User: The target is a DUF1573 domain-containing protein from Crocinitomix, possibly just one domain of it: MKKLILIAGIALTITACTSNEGANDEARRTEYAKFLDSPTTIEYDEEVFNFGEVKEGEMVKHTFKFTNTGDEQLILVNVNGSCGCTVPESWPKHPIAPGEGGEISVVFNTNDRVGKAQKSIRIEANTAPVSTTAVQLVGTVVE

The starting minibinder, our first template, is: SDPFTEEDVEEMKERIEKIKKKHPESIKSFKVELVLDPEGYSQIDIEAELTDGKYISIDFPAVVTLEEIAEIFEEYIEEYEEENA

A model of the two together, with the target as the first chain:
């Protein structure tokens, strides 16, 4: 699955479009704008986790580790999974200092999913060149 | 890049239907759905039931073009066919 690894590993970049100012409270928007004006870089220890083969009905749990590799504070603005079957369990809500890291824990519910699966978890942060990165769970669900 | 739209989903369905026609012994049915996050990010989810009753269940964030999605989906189908050859 060479192209899947390439999408997840090196070239997976998500360009966030600027949105019109919403109805969010002004303090939260100001805080986000401050961090977006001071971007940093993020590196994951692994961007694709292959869970191998699991039986339908099992929960696939995995923790992705990351490091703030830039010179500014890193804040994870949001972490989202696909459909209701892949959800973030925990991720740090506080700023991460340069050189420090954190963990993103995720769960994939394999009910009704016999077959091949590729599930993305999207991480929005004050990072450059793009503000959204992703990690993936890849594997096979068997009967 | 811009969020996926319902028009993109319809185009994606057309592209997957063409792939299904190219692989008539492999794909039984498929579903293409649009997922929207509260922050305005979007993705396309594809679930295909294969003729042996197994599924391919994959999702794509909006930075991936519809052409790229179709290519990746077909690679999953080709891998399935190679494994069952």
């Amino acid at each position: 699955m060479k192209k899947l690894i390439l999408i997840a590993g090196i070239a997976l970049t998500i360009t966030a479009c600027t949105s019109n100012e919403g109805a969010n409270d002004e303090a939260r928007r100001t805080e986000y704008a401050k961090f977006l004006d001071s971007p940093t870089t993020i590196e994951y220890d692994e961007e694709v986790f292959n869970f191998g083969e699991v039986k339908e009905g099992e929960m696939v749990k995995h923790t992705f580790k990351f490091t703030n590799t830039g010179d500014e504070q890193l804040i994870l603005v949001n972490v989202n999974g696909s459909c209701g079957c892949t959800v973030p369990e925990s991720w740090p809500k506080h700023p991460i200092a340069p050189g420090e890291g954190g963990e993103i824990s995720v769960v994939f519910n394999t009910n009704d999913r016999v077959g091949k699966a590729q599930k993305s978890i999207r991480i929005e942060a004050n990072t450059a060149p793009v503000s959204t990165t992703a990690v993936q769970l890849v594997g096979t669900v068997v009967e | 890049s811009d969020p996926f739209t319902e028009e993109d989903v319809e185009e994606m369905k057309e592209r997957i239907e063409k792939i299904k026609k190219k692989h008539p012994e492999s794909i039984k049915s498929f579903k293409v759905e649009l997922v929207l996050d509260p922050e305005g990010y979007s993705q396309i989810d594809i679930e295909a039931e294969l003729t042996d009753g197994k599924y391919i269940s994959i999702d794509f964030p909006a930075v991936v073009t519809l052409e790229e999605i179709a290519e990746i989906f077909e690679e999953y189908i080709e891998e399935y066919e190679e494994e069952n050859a």

Where does it sit?

Model: The binder's third strand pairs, backbone to backbone, with target V114, K116 and Q118. Its second helix lies against target K116 and Q118, while its first two strands reach target N80, E124 and T132. All structures and effects here are predictions, with no binding measurements behind them.

User: What do the binder mutations E39Q, in a loop, and Y76K, in the second helix, do?

Model: Predicted affinity is far lower, and the candidate has no reliable pose. E39 only grazes the target, whereas Y76 rests against target K116 and hydrogen-bonds to Q118. Placing lysine beside lysine may be the problem, though neither mutation is isolated.

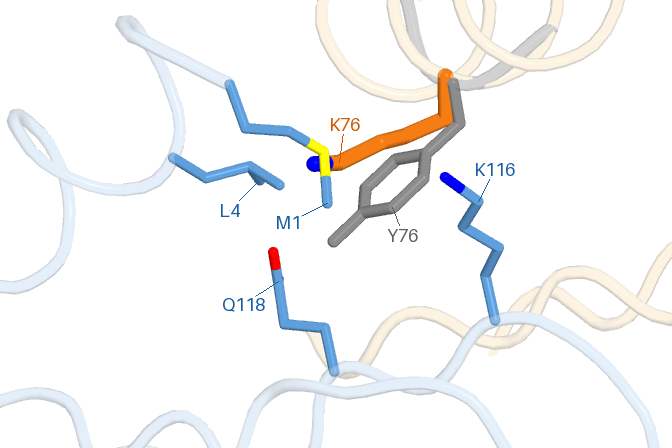
Y76K is shown with the old side chain gray, the new one orange, and target residues, including K116 and Q118, blue. Each close-up shows one of several predicted models, with close polar atoms joined by dashes; some don't hold up in repeat predictions, and the text doesn't count them.

User: What about D59Y in the third strand?

Model: The modelled interface deteriorates sharply, leaving no dependable placement. D59 hydrogen-bonds to target S82 and S120 and lies against K119. A bulky, neutral ring probably fits this polar spot poorly.

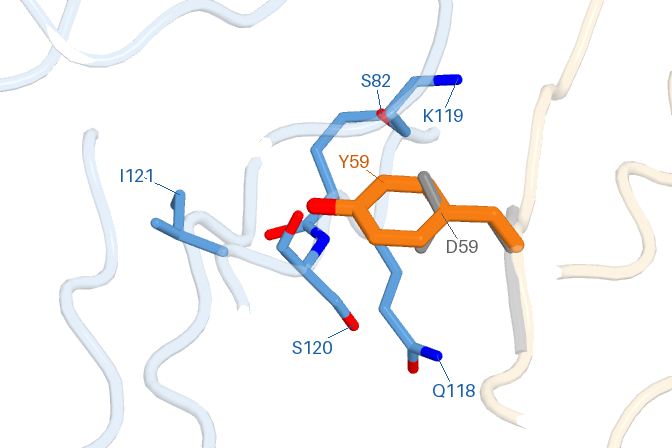
D59Y is shown with target S82, K119 and S120.

User: And E39D with E47L in the second strand?

Model: Predicted affinity is higher, and this candidate becomes the template. The binder shifts, and the shorter D39 meets target E124 despite their like charges. Position 47 only brushes target R113 either way. These contacts don't explain the gain.

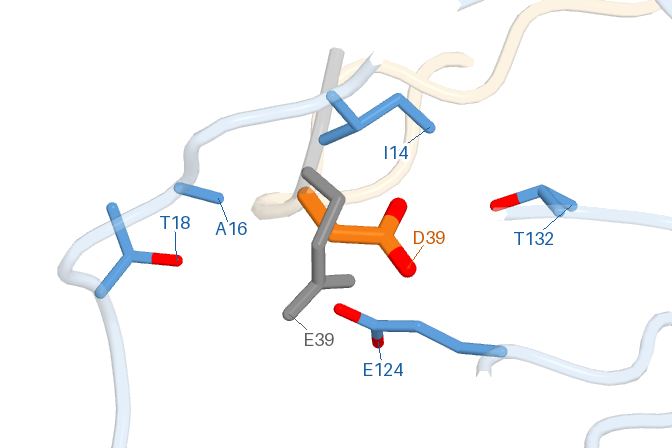
E39D is shown with target E124 and T132.

User: What happens with Y76F?

Model: The modelled interface improves greatly, so F76 joins the template. The ring loses its hydrogen bond to target Q118 but now nestles against K116, Q118 and V138, suggesting that this patch prefers a nonpolar partner. As the pose adjusts, binder P38 meets target N80 and binder D39 hydrogen-bonds to target N78.

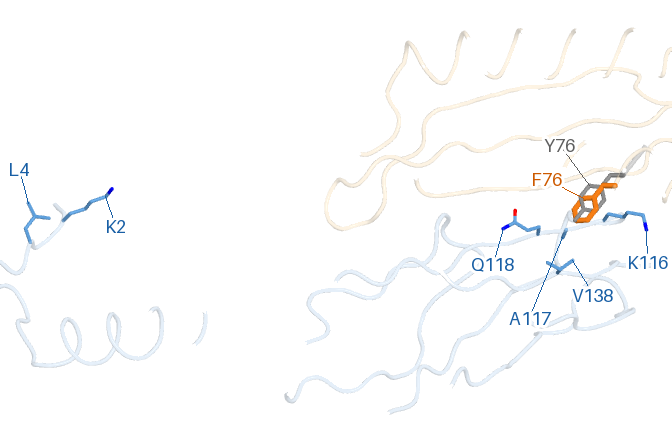
Y76F is shown with target K116, Q118 and V138.

User: How does Y55W in the third strand fare?

Model: Predicted affinity is much lower. Backbone hydrogen bonds to target V114 and K116 persist, but binder residues 37 to 39 lose packing against target N78 and N80. The local contacts don't reveal why a larger ring does this.

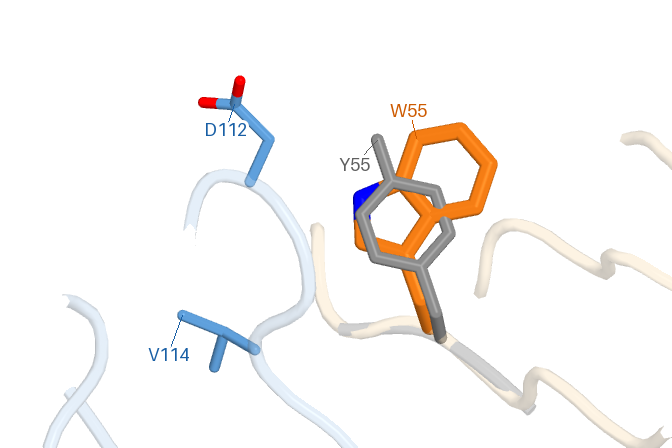
Y55W is shown with target D112 and V114.

User: What about D39N with Q43F in the second strand?

Model: The modelled interface deteriorates. Neutral N39 gives up the aspartate's salt bridge to target R122 and hydrogen bond to N78. F43 keeps contact with target S82 and adds G81 and R122, apparently without making up the loss.

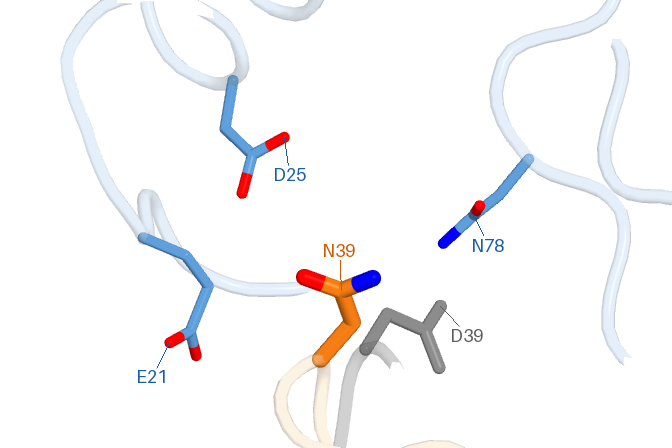
D39N is shown with target D25 and N78.

User: And S1T, at the N-terminus, with Y55N?

Model: This candidate's predicted affinity is far lower. N55 keeps the backbone bond to target K116 but loses the one to V114, perhaps fraying the strand pairing. T1 forfeits only a glancing contact with target V130.

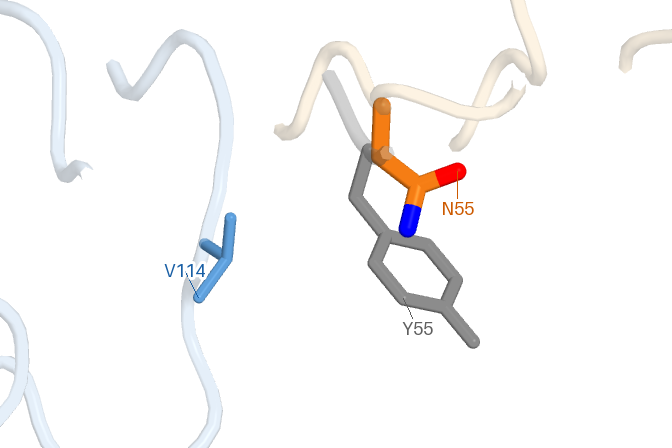
Y55N is shown with target V114.

User: What does D39N do alone?

Model: The modelled interface deteriorates severely. The binder moves, and N39 hydrogen-bonds to target T132 instead of engaging N78 and R122. Asparagine is about the size of aspartate, so the charge probably matters. The milder decline alongside Q43F suggests that F43 cushions this loss.

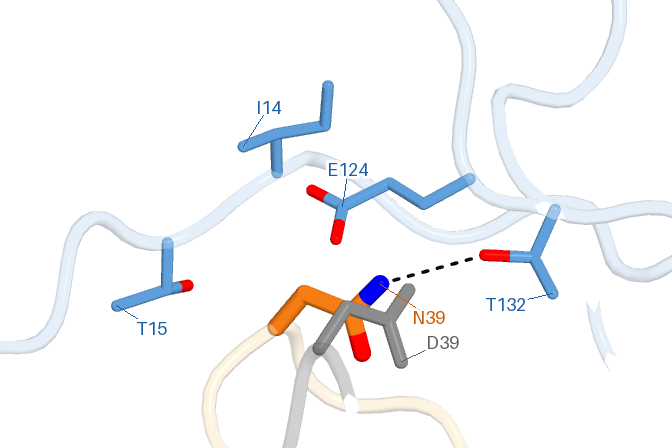
D39N is shown with target E124 and T132.

User: How about D37Q in the first strand with E79I in the second helix?

Model: Predicted affinity is essentially unchanged, and the template stays. Q37 trades a salt bridge with target R122 for hydrogen bonds to R122 and the G81 backbone. I79 loses the salt bridge to target K116. Both mutations may be tolerated, or their effects may cancel.

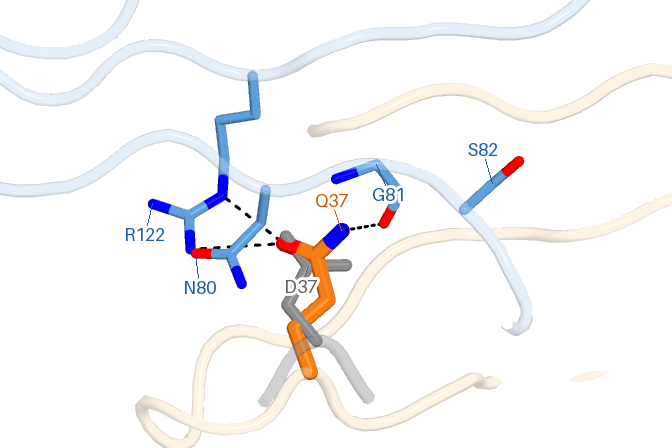
D37Q is shown with target N80, G81 and R122.

User: What follows from S57E in the third strand?

Model: Much lower predicted affinity. S57 hydrogen-bonds to target K119, while E57 forms salt bridges with target R113 and K119 but approaches the negative D112. The binder shifts and loses packing at target N78, N80 and T132, which may outweigh the new charge pairs.

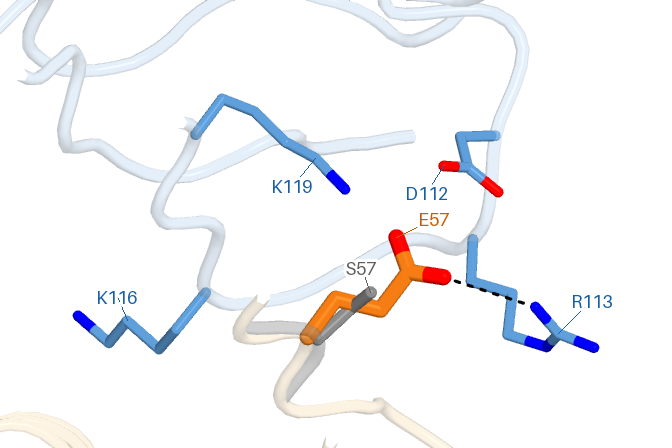
S57E is shown with target D112, R113 and K119.

User: And Y55M with F60Y, both in that strand?

Model: The modelled interface deteriorates markedly. M55 preserves the backbone pairing, but the pose changes and Y60 loses the phenylalanine's contacts with target Q118 and Q136. The added hydroxyl may be hard to accommodate, though M55 could also contribute.

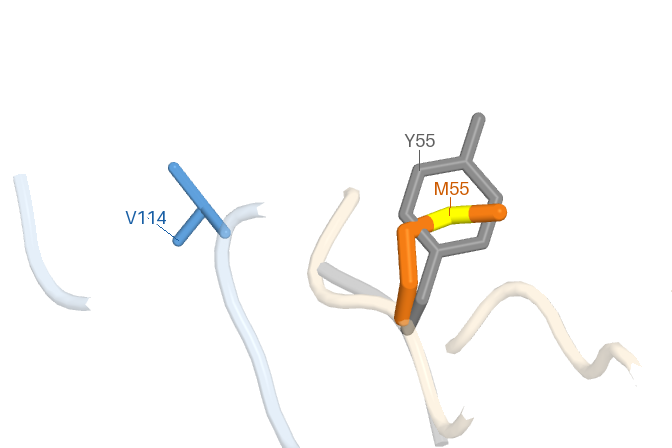
Y55M is shown with target V114.

User: What about the loop mutation P38K with F60T?

Model: Predicted affinity ends up far lower. K38 loses proline's contact with target N80, and T60 merely skims target Q118 and S120 in an altered pose. A more flexible loop and the missing ring are both plausible causes.

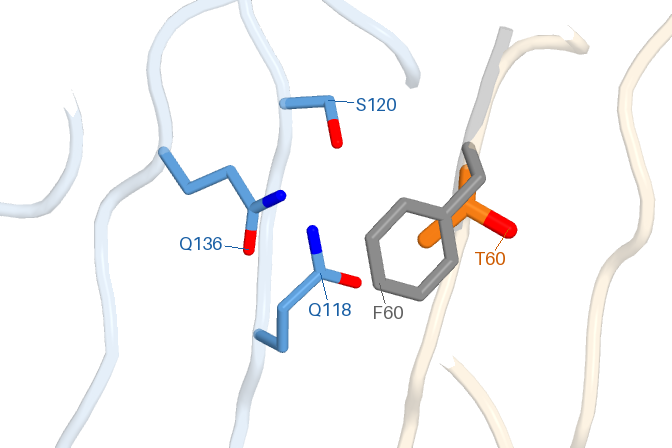
F60T is shown with target Q118, S120 and Q136.

User: How does D37K do with V63S, in the loop after the third strand?

Model: The modelled interface deteriorates drastically, and no trustworthy pose emerges. Lysine puts a positive charge where D37 pairs with target R122, while serine removes the nonpolar bulk resting on target T132, T133 and A134. Either could be responsible.

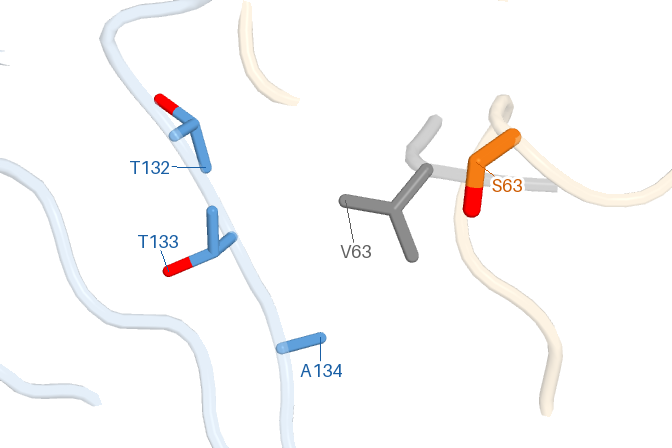
V63S is shown with target T132, T133 and A134.

User: And Y41R in the second strand?

Model: Predicted affinity is much lower, with the binder's placement uncertain. Y41 lies against target R122 and T132, so arginine probably replaces a useful flat surface with repulsion from R122.

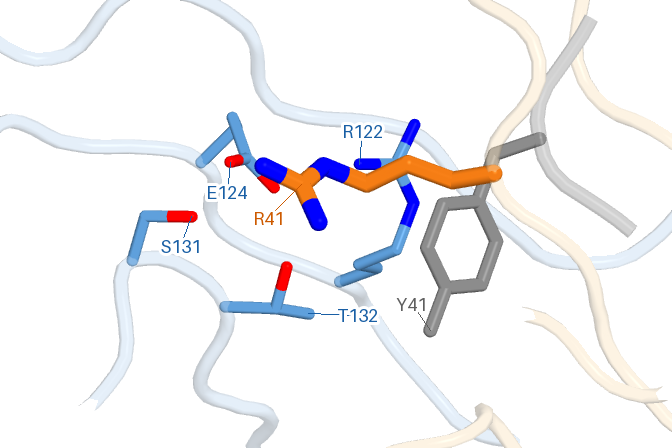
Y41R is shown with target R122, E124 and T132.

User: What do Y55M and S57D do together?

Model: They make the modelled interface deteriorate steeply. D57 gains salt bridges to target R113 and K119, but M55 loses the backbone bond to target V114, and the shifted binder sheds packing at target N78 and N80. The resemblance to S57E suggests that an acid here pulls the binder out of place.

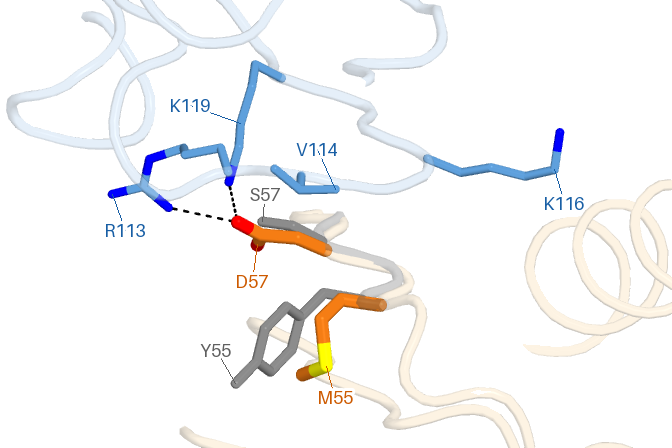
S57D and Y55M are shown with target R113, V114, K116 and K119.

User: How about K54L with I58S, along the third strand?

Model: For this pair, predicted affinity is far lower. Position 54 still grazes target V114 and G115, and position 58 still touches target Q118, so local contacts explain little. The binder does move, losing packing at target N78, N80 and T132. Isoleucine may help support the strand.

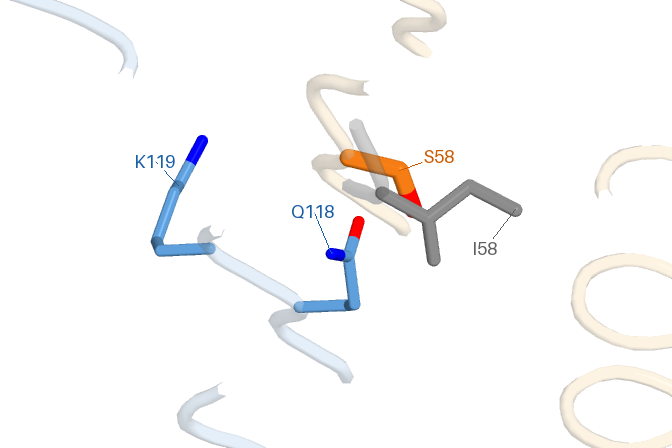
I58S is shown with target Q118 and K119.

User: And P38H with Y55E?

Model: The modelled interface deteriorates greatly. H38 hardly reaches target N80, and binder packing at target N78 and R122 is lost too, although E55 retains both backbone partners. Proline may help shape the loop, but the two effects can't be separated.

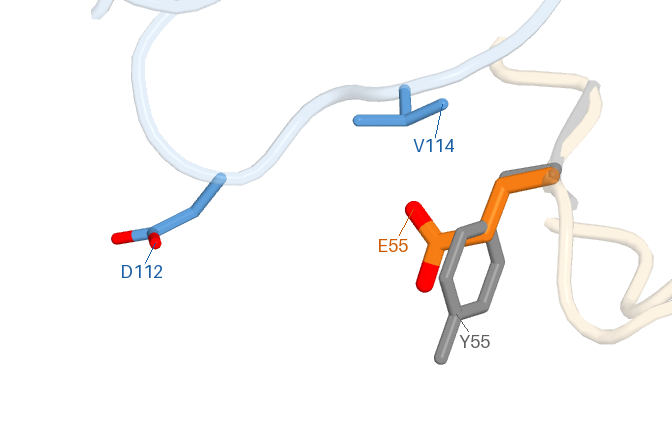
Y55E is shown with target D112 and V114.

User: Which candidate is best overall?

Model: The one carrying E39D, E47L and Y76F, with a confidently modelled interface and far higher predicted affinity than the start: SDPFTEEDVEEMKERIEKIKKKHPESIKSFKVELVLDPDGYSQIDILAELTDGKYISIDFPAVVTLEEIAEIFEEFIEEYEEENA

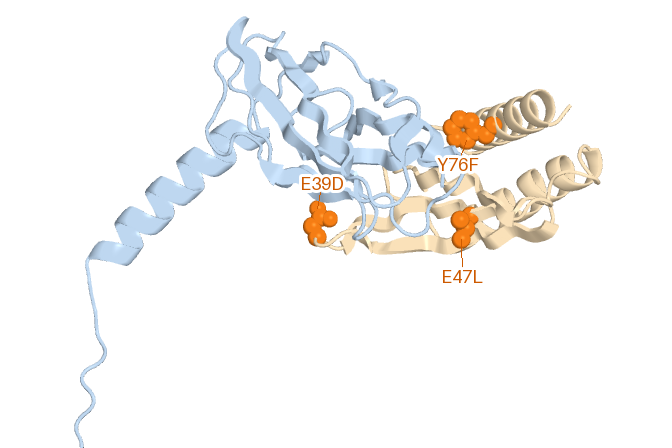
The final complex shows the target pale blue and the binder pale orange, with the E39D, E47L and Y76F side chains as orange spheres.

User: What does this target want from a binder?

Model: The predictions favor a strand that pairs with target V114 through S120, using binder positions 55, 57 and 59. They prefer tyrosine at 55, although the contacts don't say why, a small serine at 57, and aspartate at 59 beside target S82 and K119.

Around that strand they favor nonpolar side chains, most clearly F76 against target K116, Q118 and V138. Binder I58, F60 and V63 also look worth keeping, though each is changed only alongside another mutation.

Near target N78, N80 and R122, they favor a short acid at binder 39, an aromatic ring at 41, and probably proline at 38 and an acid or amide at 37.

They argue against positive charges facing target R122 or K116, a bulky ring at binder 59 and acids at 57. New salt bridges do not ensure higher predicted affinity, especially when packing elsewhere is lost.